The starting design is a nanobody modelled against a nitroreductase family deazaflavin-dependent oxidoreductase from the Terrabacteria group. Its CDR1 and CDR3 loops sit across a target strand and the neighbouring loops and helices.

Target sequence: MGLGSKLRIGWLYTINHSLNRLTGRWARQGSEHFSIVRTVGRKSGKTFETPIIVRPIEGGFVCELTYGPEVNWYRNLVAANGGEIVHNGVTTKIVGLEPMTTAEGIAAFTPFQRRVLRMLKRTHFVKLIAA

Starting nanobody: QVQLVESGGGLVQTGDSLRLSCAASGRSFSRWPLGWFRQAPGKERELVAAINSDGSDTYYADFAKGRFTISRDNAKNMLYLRMSSLKPEDTAVYYCAASLITDTIDKERYYDYWGQGTQVTVSS

Co-folded model of the target and the binder:
């Protein structure tokens, strides 16, 4: 693992933790930059809310797996074949997931976000299919 | 949601050939990277072969190179594994799996949907 990779992981972790405290409130209040994914725990059956960044597209949303496929919200979403996205104050039911290429995924983000995503070499994008 | 059903397993002799099939249901089969995995008794599940969405890129584990061929038919929503020169150590339950991640097809942790498995037994 090179120095750039360690810095990238550390920077994303720090930003994500700081944003989680702020974005939870903002996503429920209609912030266009941050959303909440609401999932049902695959073992507990309890509802969890996790702040994430999504981009609206035709038929749903694009998300990027910043911390990879092992995180609980993603695992829960896959296990339940869906959940809910709260984005800009609107709750959308998610009924499925679908693969996206890096090119398709990046195209849904703003020019600044695309630059950051490319700089950090992010390649794991998933479509969340709206009902 | 993607549902995967394997078939074609059975009891065969050392040196035989066998073709496994995986029937997929669900949306947009042609977008999904797919793979075959196997799990022998007492062992961890391991990747056998993987294929990207349009079939242009494949991956094979070392034990499978030269003996096994992965292929897909997107018109019929089918994934195949042709196994030749079978050995007793190929005895395992074989699983079909689908991934939501298009850029990394050789890592088990990226496969999210799995079939029930089909048993292949190779006798001496």
């Amino acid at each position: 693992m090179g120095l750039g990779s360690k810095l990238r992981i550390g920077w994303l972790y720090t930003i994500n933790h700081s944003l989680n405290r702020l974005t939870g409130r903002w996503a429920r209040q209609g912030s266009e930059h941050f959303s909440i994914v609401r999932t049902v725990g695959r073992k507990s059956g309890k509802t969890f809310e996790t702040p994430i960044i999504v981009r609206p597209i035709e038929g749903g949303f694009v998300c990027e797996l910043t911390y990879g496929p092992e995180v609980n919200w993603y695992r829960n979403l896959v296990a339940a074949n869906g959940g809910e996205i709260v984005h800009n104050g609107v709750t959308t039911k998610i009924v499925g997931l679908e693969p996206m290429t890096t090119a398709e995924g990046i195209a849904a983000f703003t020019p600044f976000q695309r630059r950051v995503l490319r700089m950090l070499k992010r390649t794991h994008f998933v479509k969340l299919i709206a009902a | 949601q993607v549902q995967l059903v394997e078939s074609g397993g059975g009891l065969v002799q050392t040196g035989d050939s066998l073709r496994l099939s995986c029937a997929a249901s669900g949306r947009s089969f042609s977008r999904w990277p797919l793979g075959w995995f196997r799990q022998a008794p007492g062992k961890e599940r391991e990747l056998v072969a993987a294929i990207n969405s349009d079939g242009s890129d494949t991956y094979y584990a070392d034990f499978a190179k030269g003996r096994f061929t992965i292929s897909r038919d997107n018109a019929k929503n089918m994934l195949y594994l042709r196994m030749s020169s079978l050995k007793p150590e190929d005895t395992a339950v074989y699983y079909c799996a689908a991934s939501l991640i298009t850029d990394t097809i050789d890592k088990e942790r990226y496969y999210d949907y799995w079939g029930q498995g089909t048993q292949v037994t190779v006798s001496s």

Numbering is sequential along each chain, with no antibody scheme. The binder's W32 and L100 cover target strand residues L97, E98 and P99, while its S28 and R31 make polar contacts with target E98 and E104, respectively. The rest of CDR3 reaches the target loops around P69, M100 and H124, and the helix bearing Y74 and V78. All structures and outcomes here are computed, not measured. Each mutant is compared with its parent, the best design so far.

Problem: What does R109N+Y110T do in CDR3?

Solution: It is predicted to be neutral, so the parent stays. N109 gains a hydrogen bond to target E70, and D112 a salt bridge to target R75. However, the small T110 gives up tyrosine's packing against target P69 and H124, and L100 loses target V126. Gains and losses may cancel.

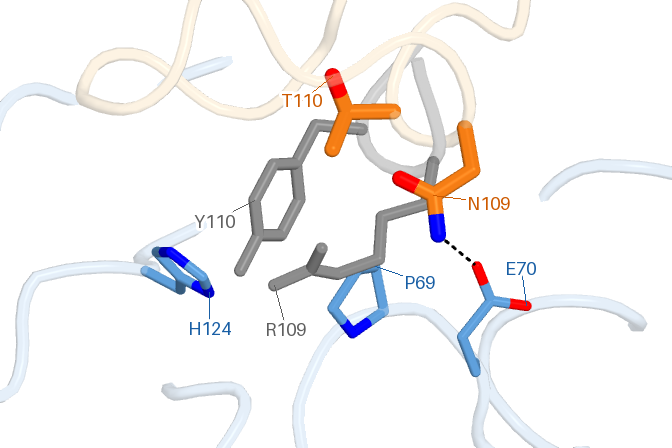
R109N+Y110T near target P69, E70 and H124, with old side chains gray, new ones orange and target residues blue. These views use one predicted model apiece and draw its polar contacts as dashes; the discussion ignores those that don't recur across predictions.

Problem: How does W32R+L100F+T102R+Y110I, spanning CDR1 and CDR3, fare?

Solution: The calculation strongly disfavors it and finds no reliable placement for the nanobody. Both hydrophobic residues covering the target strand change, one becoming charged and the other bulkier. That may disrupt the core, although no single substitution can be blamed.

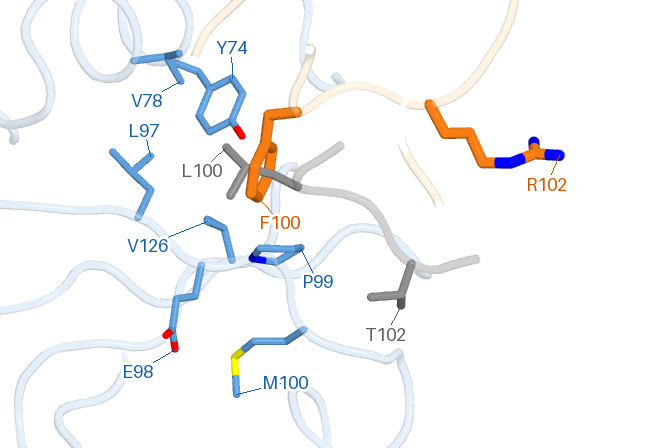
L100F and T102R with target Y74, L97, P99 and M100.

Problem: What about the binder's T102R alone?

Solution: It is predicted to be deleterious. Threonine hydrogen-bonds to the backbone of target M100, whereas arginine lies along target P99, M100 and T101 without that bond. Binder D112 also loses contact with target V78. Here the added packing apparently fails to repay the losses.

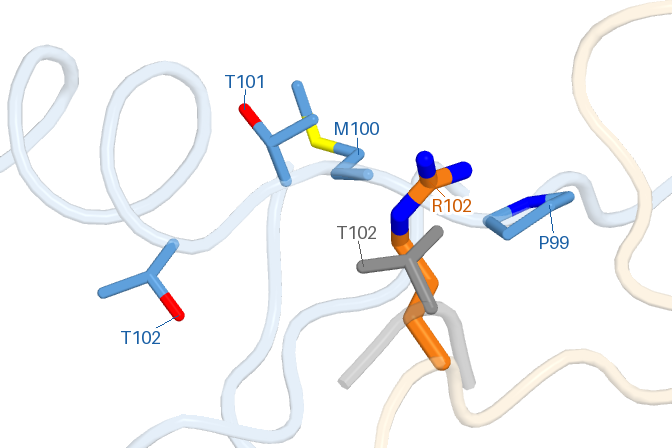
Binder T102R beside target P99, M100 and T101.

Problem: Does the conservative CDR3 pair D103E+T104S matter?

Solution: It is predicted to be beneficial and becomes the parent. E103 keeps aspartate's hydrogen bond to target T102 and its packing against target T123, while residue 104 still only grazes target H124. Elsewhere, binder P33 now meets target P99, and Y110 hydrogen-bonds to target H124. The longer acid may let the loop settle differently, but the two substitutions are not tested separately.

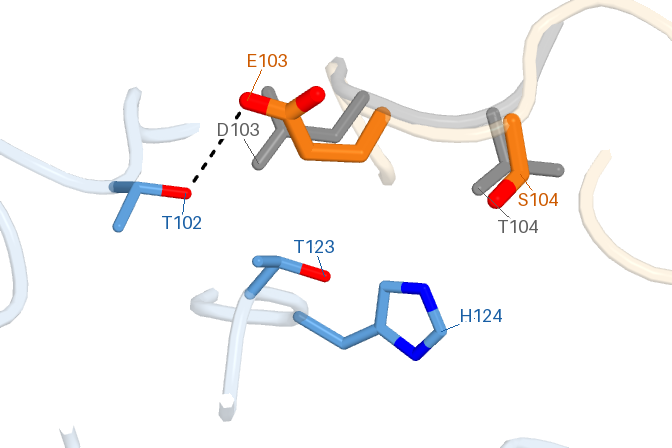
D103E+T104S near target T102, T123 and H124.

Problem: What follows from R31L+Y110H+D112L+Y113F?

Solution: This mutant is expected to be a much weaker binder. In CDR1, leucine cannot reproduce R31's salt bridge to target E104 or its hydrogen bond to the target P99 backbone. The hydrogen bonds from binder positions 110 and 112 also vanish, though L112 and F113 still rest against the target helix. The combined loss of polar contacts is a plausible cause.

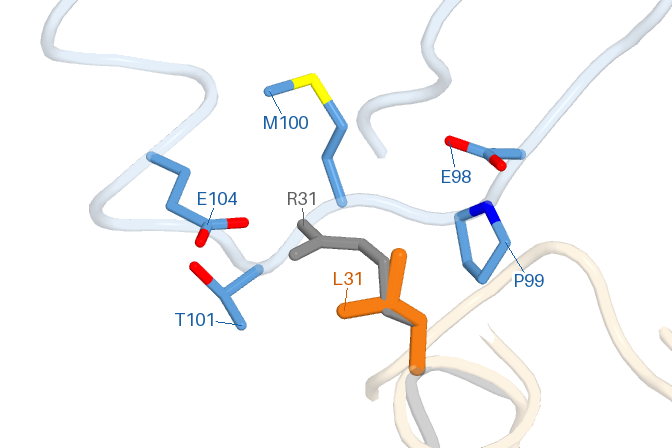
R31L with target E98, P99 and E104.

Problem: How does T102R behave now that the parent carries E103 and S104?

Solution: It is strongly disfavored by the calculation. Arginine again trades the bond to the target M100 backbone for packing, and binder P33 and R109 lose their contacts with target P99 and P69, respectively.

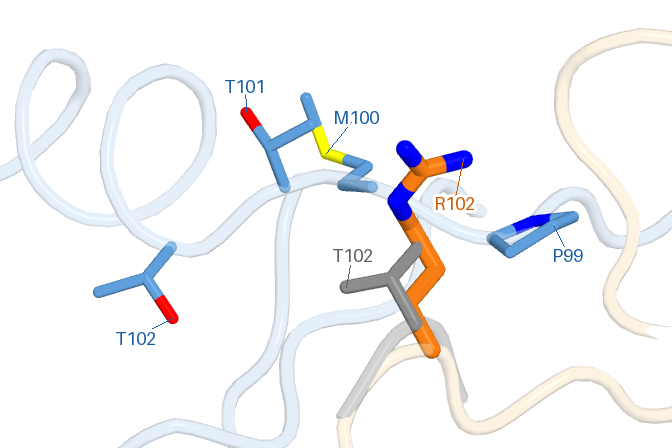
Binder T102R against the target stretch from P99 to T102.

Problem: And lysine at the same binder position, T102K?

Solution: A much weaker binder is expected. Lysine lies along the same target residues as arginine and also lacks the backbone bond, while L100 loses target V126. This parent seems to suit a short hydroxyl side chain better than a long cation.

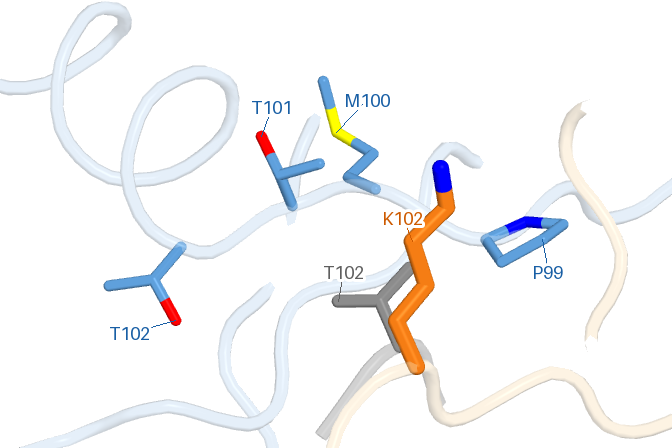
Binder T102K beside target P99, M100 and T101.

Problem: What happens with W32F+I101Y+T102R+D112L?

Solution: The calculation favors it, and all four substitutions pass into the new parent. Y101 gives up isoleucine's contact with target L65 but keeps target H124, and adds packing and a hydrogen bond to target T123. L112 replaces a hydrogen bond to target Y74 with nonpolar packing on that helix. F32 covers target E98 and P99 but no longer L97, and R102 sits as in the earlier arginine mutants.

New hydrogen bonds join the L100 backbone to target H124 and E103 to the target T102 backbone, although Y110's bond to target H124 and some packing by P33 and L100 disappear. A substitution disfavored alone can thus belong to a favored combination, perhaps because its neighbours reseat the loop.

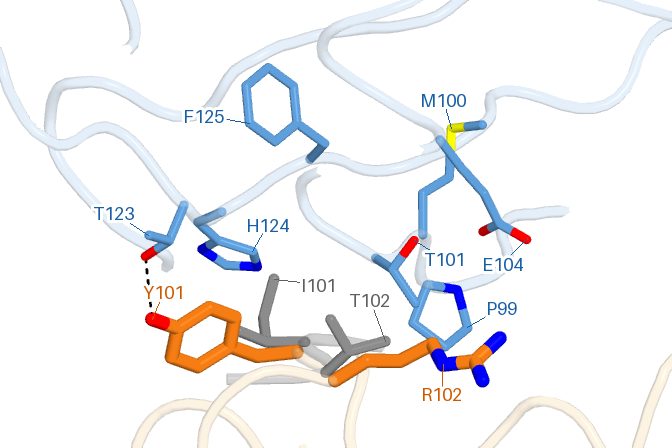
Binder T102R and I101Y with target P99, M100, T123 and H124.

Problem: What is the effect of Y110H in CDR3?

Solution: It is predicted to be neutral and is not retained. Histidine keeps the contact with target P69 while losing target H124, suggesting that this second contact is dispensable here.

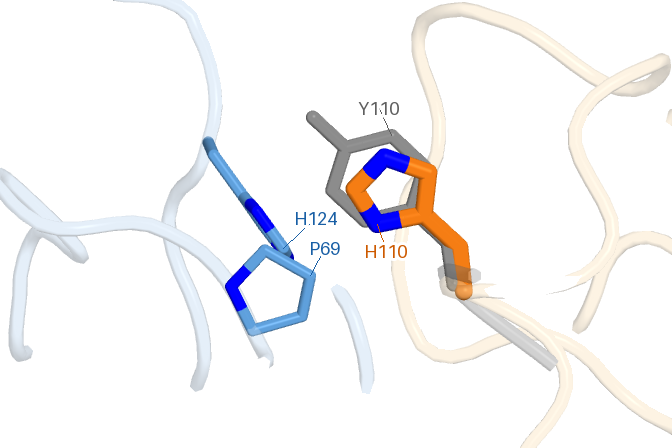
Y110H near target P69 and H124.

Problem: How does CDR3 respond to S99T+Y101E?

Solution: The pair is predicted to be highly deleterious. Residue 99 only brushes target P99 either way. E101 touches target P69 instead of T123 and H124, both recently gained backbone hydrogen bonds vanish, and R102 loses target M100. Replacing the ring with a charge is the likelier cause, though it is not isolated.

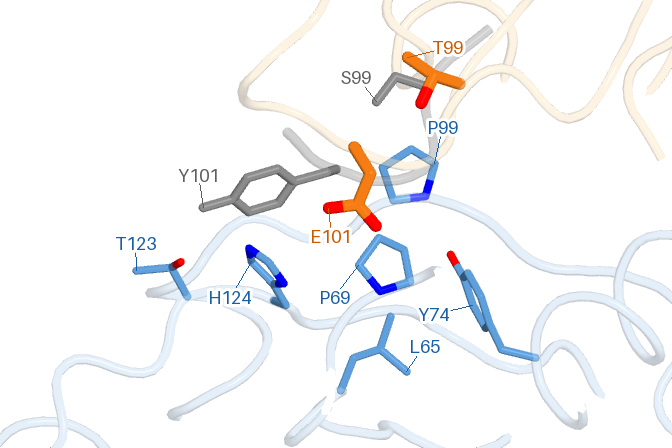
S99T+Y101E with target P69, P99, T123 and H124.

Problem: What comes of S28T+F32Y+Y101I+R102T, which restores two starting residues?

Solution: The calculation strongly disfavors it. Binder T102 regains its bond to the target M100 backbone, but I101 cannot hydrogen-bond to target T123, and the L100 backbone lets go of target H124. In CDR1, T28 loses the bond to target E98 and Y32 the packing there. One recovered bond apparently cannot offset all this.

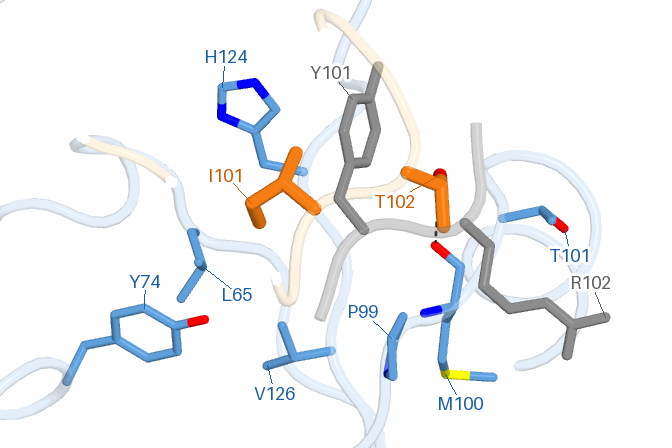
Y101I and R102T with target L65, M100 and H124.

Problem: What does proline do in CDR3, as Y110P?

Solution: The mutant is expected to bind much more weakly. Like histidine, proline keeps only target P69, but now the L100 backbone bond to target H124 goes too, as does packing by binder F32 and R109. Since histidine is tolerated, proline's constrained backbone may be distorting the loop.

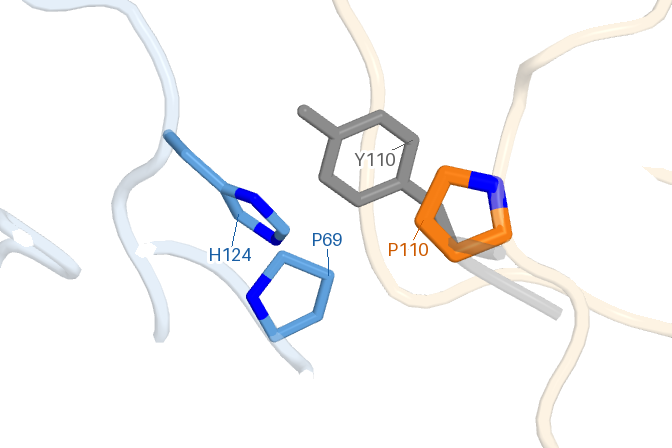
Y110P beside target P69 and H124.

Problem: What if two rings become flexible hydrophobic side chains, in F32M+Y101L?

Solution: This is predicted to be strongly deleterious. M32 retains only target P99. L101 reaches target L65, P69 and H124 but offers no hydroxyl to target T123, and the backbone hydrogen bonds involving L100 and E103 are lost. Hydrophobic contact alone seems not to replace what the rings provide.

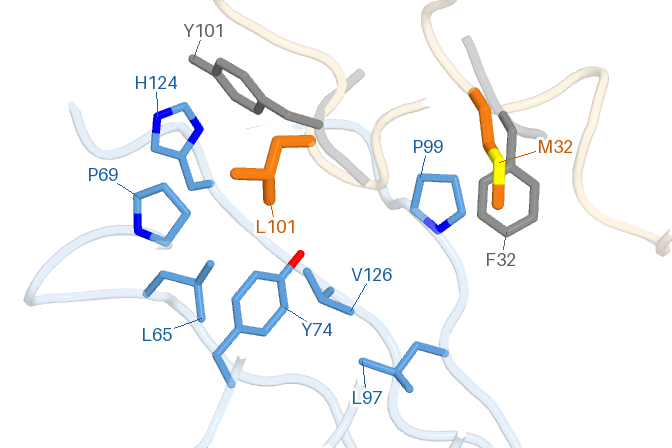
F32M+Y101L with target L65, P69, P99 and H124.

Problem: Does the CDR3 reversion S104T make a difference?

Solution: It is favored by the calculation and becomes the parent. Neither serine nor threonine touches the target consistently, so the contacts do not explain the gain. The branched threonine might help shape the loop.

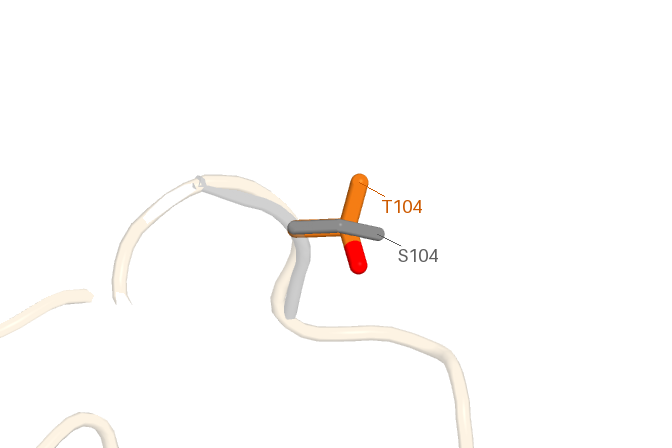
S104T, with no target residue close enough to draw.

Problem: How does F32G+R109S+Y110N+L112F fare?

Solution: It is expected to be a far weaker binder, and no dependable bound arrangement emerges. The substitutions remove the rings lying against target P99 and P69 and R109's salt bridge to target E70, while enlarging the residue facing target Y74 and V78. Any of these could contribute.

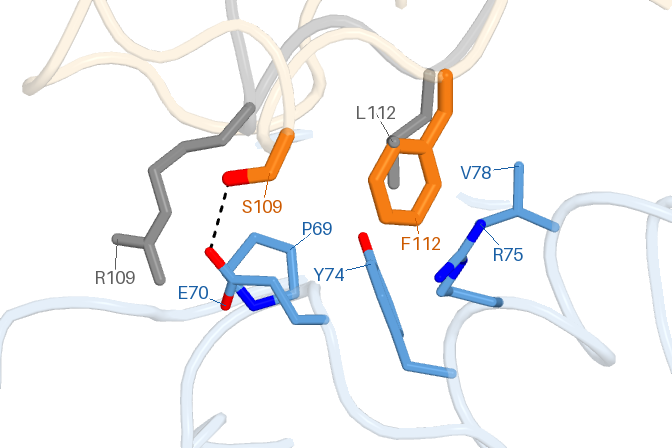
L112F and R109S with target P69, E70, Y74 and V78.

Problem: What is the result of S28N+S99A+Y101G+E103V?

Solution: It is heavily disfavored by the calculation, which leaves the nanobody's position uncertain. In the parent, S28, Y101 and E103 hydrogen-bond to target E98, T123 and T102, respectively. Glycine and valine cannot make such side-chain bonds, which may account for part of the decline.

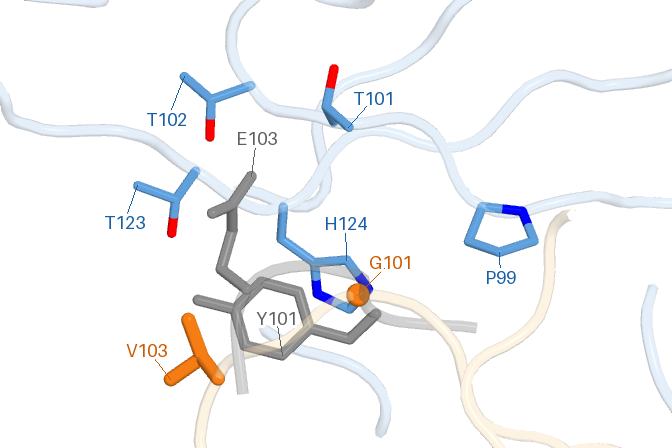
E103V and Y101G, overlaid on the parent's pose, near target T102, T123 and H124.

Problem: What does S28L do on its own in CDR1?

Solution: It is predicted to be deleterious. Leucine loses serine's hydrogen bond to target E98 and scarcely reaches that acid. Binder Q1 also loses target G96 and L97, and L100 loses target P99. A small hydrogen-bond donor appears to suit this spot.

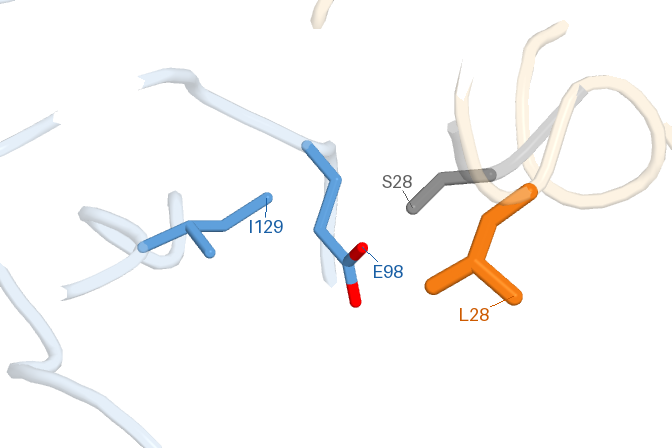
S28L near target E98 and I129.

The best design overall carries W32F+I101Y+T102R+D103E+D112L, with position 104 back at threonine. Its interface is modelled with confidence, and it is expected to be a much stronger binder than the start.

Final nanobody: QVQLVESGGGLVQTGDSLRLSCAASGRSFSRFPLGWFRQAPGKERELVAAINSDGSDTYYADFAKGRFTISRDNAKNMLYLRMSSLKPEDTAVYYCAASLYRETIDKERYYLYWGQGTQVTVSS

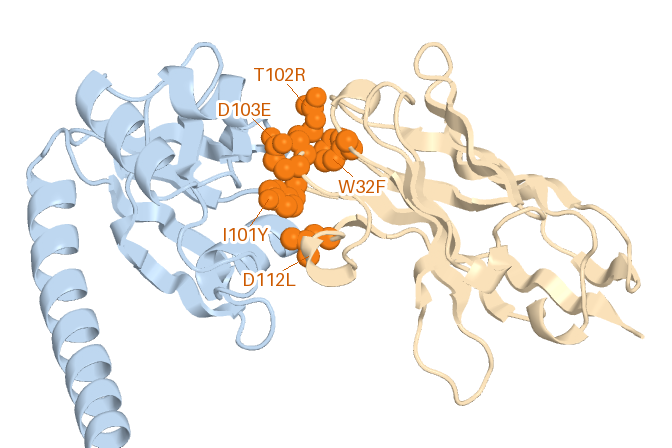
The final complex, with the target pale blue, the binder pale orange and side chains that differ from the start as orange spheres.

For this target, the predictions favor a hydrophobic centre surrounded by polar contacts. The binder's F32 and L100 cover the target strand around P99, while L112 and Y113 meet the target helix at V78. Position 101 does best in these designs as tyrosine, offering a ring to target H124 and a hydrogen bond to target T123. Around them, the favored design places a small donor at 28, cations at 31 and 109 facing target E98, E104 and E70, and an acid at 103 bonding to target T102. Threonine is preferred at 104 in the final setting. Many of these preferences rest on combined substitutions.

The predictions argue against leucine at 28, proline at 110, stripping several rings or polar contacts at once, and changes that break the L100 backbone bond to target H124. A long cation at binder position 102 is disfavored when introduced alone, and arginine enters the favored design only together with F32, Y101 and L112.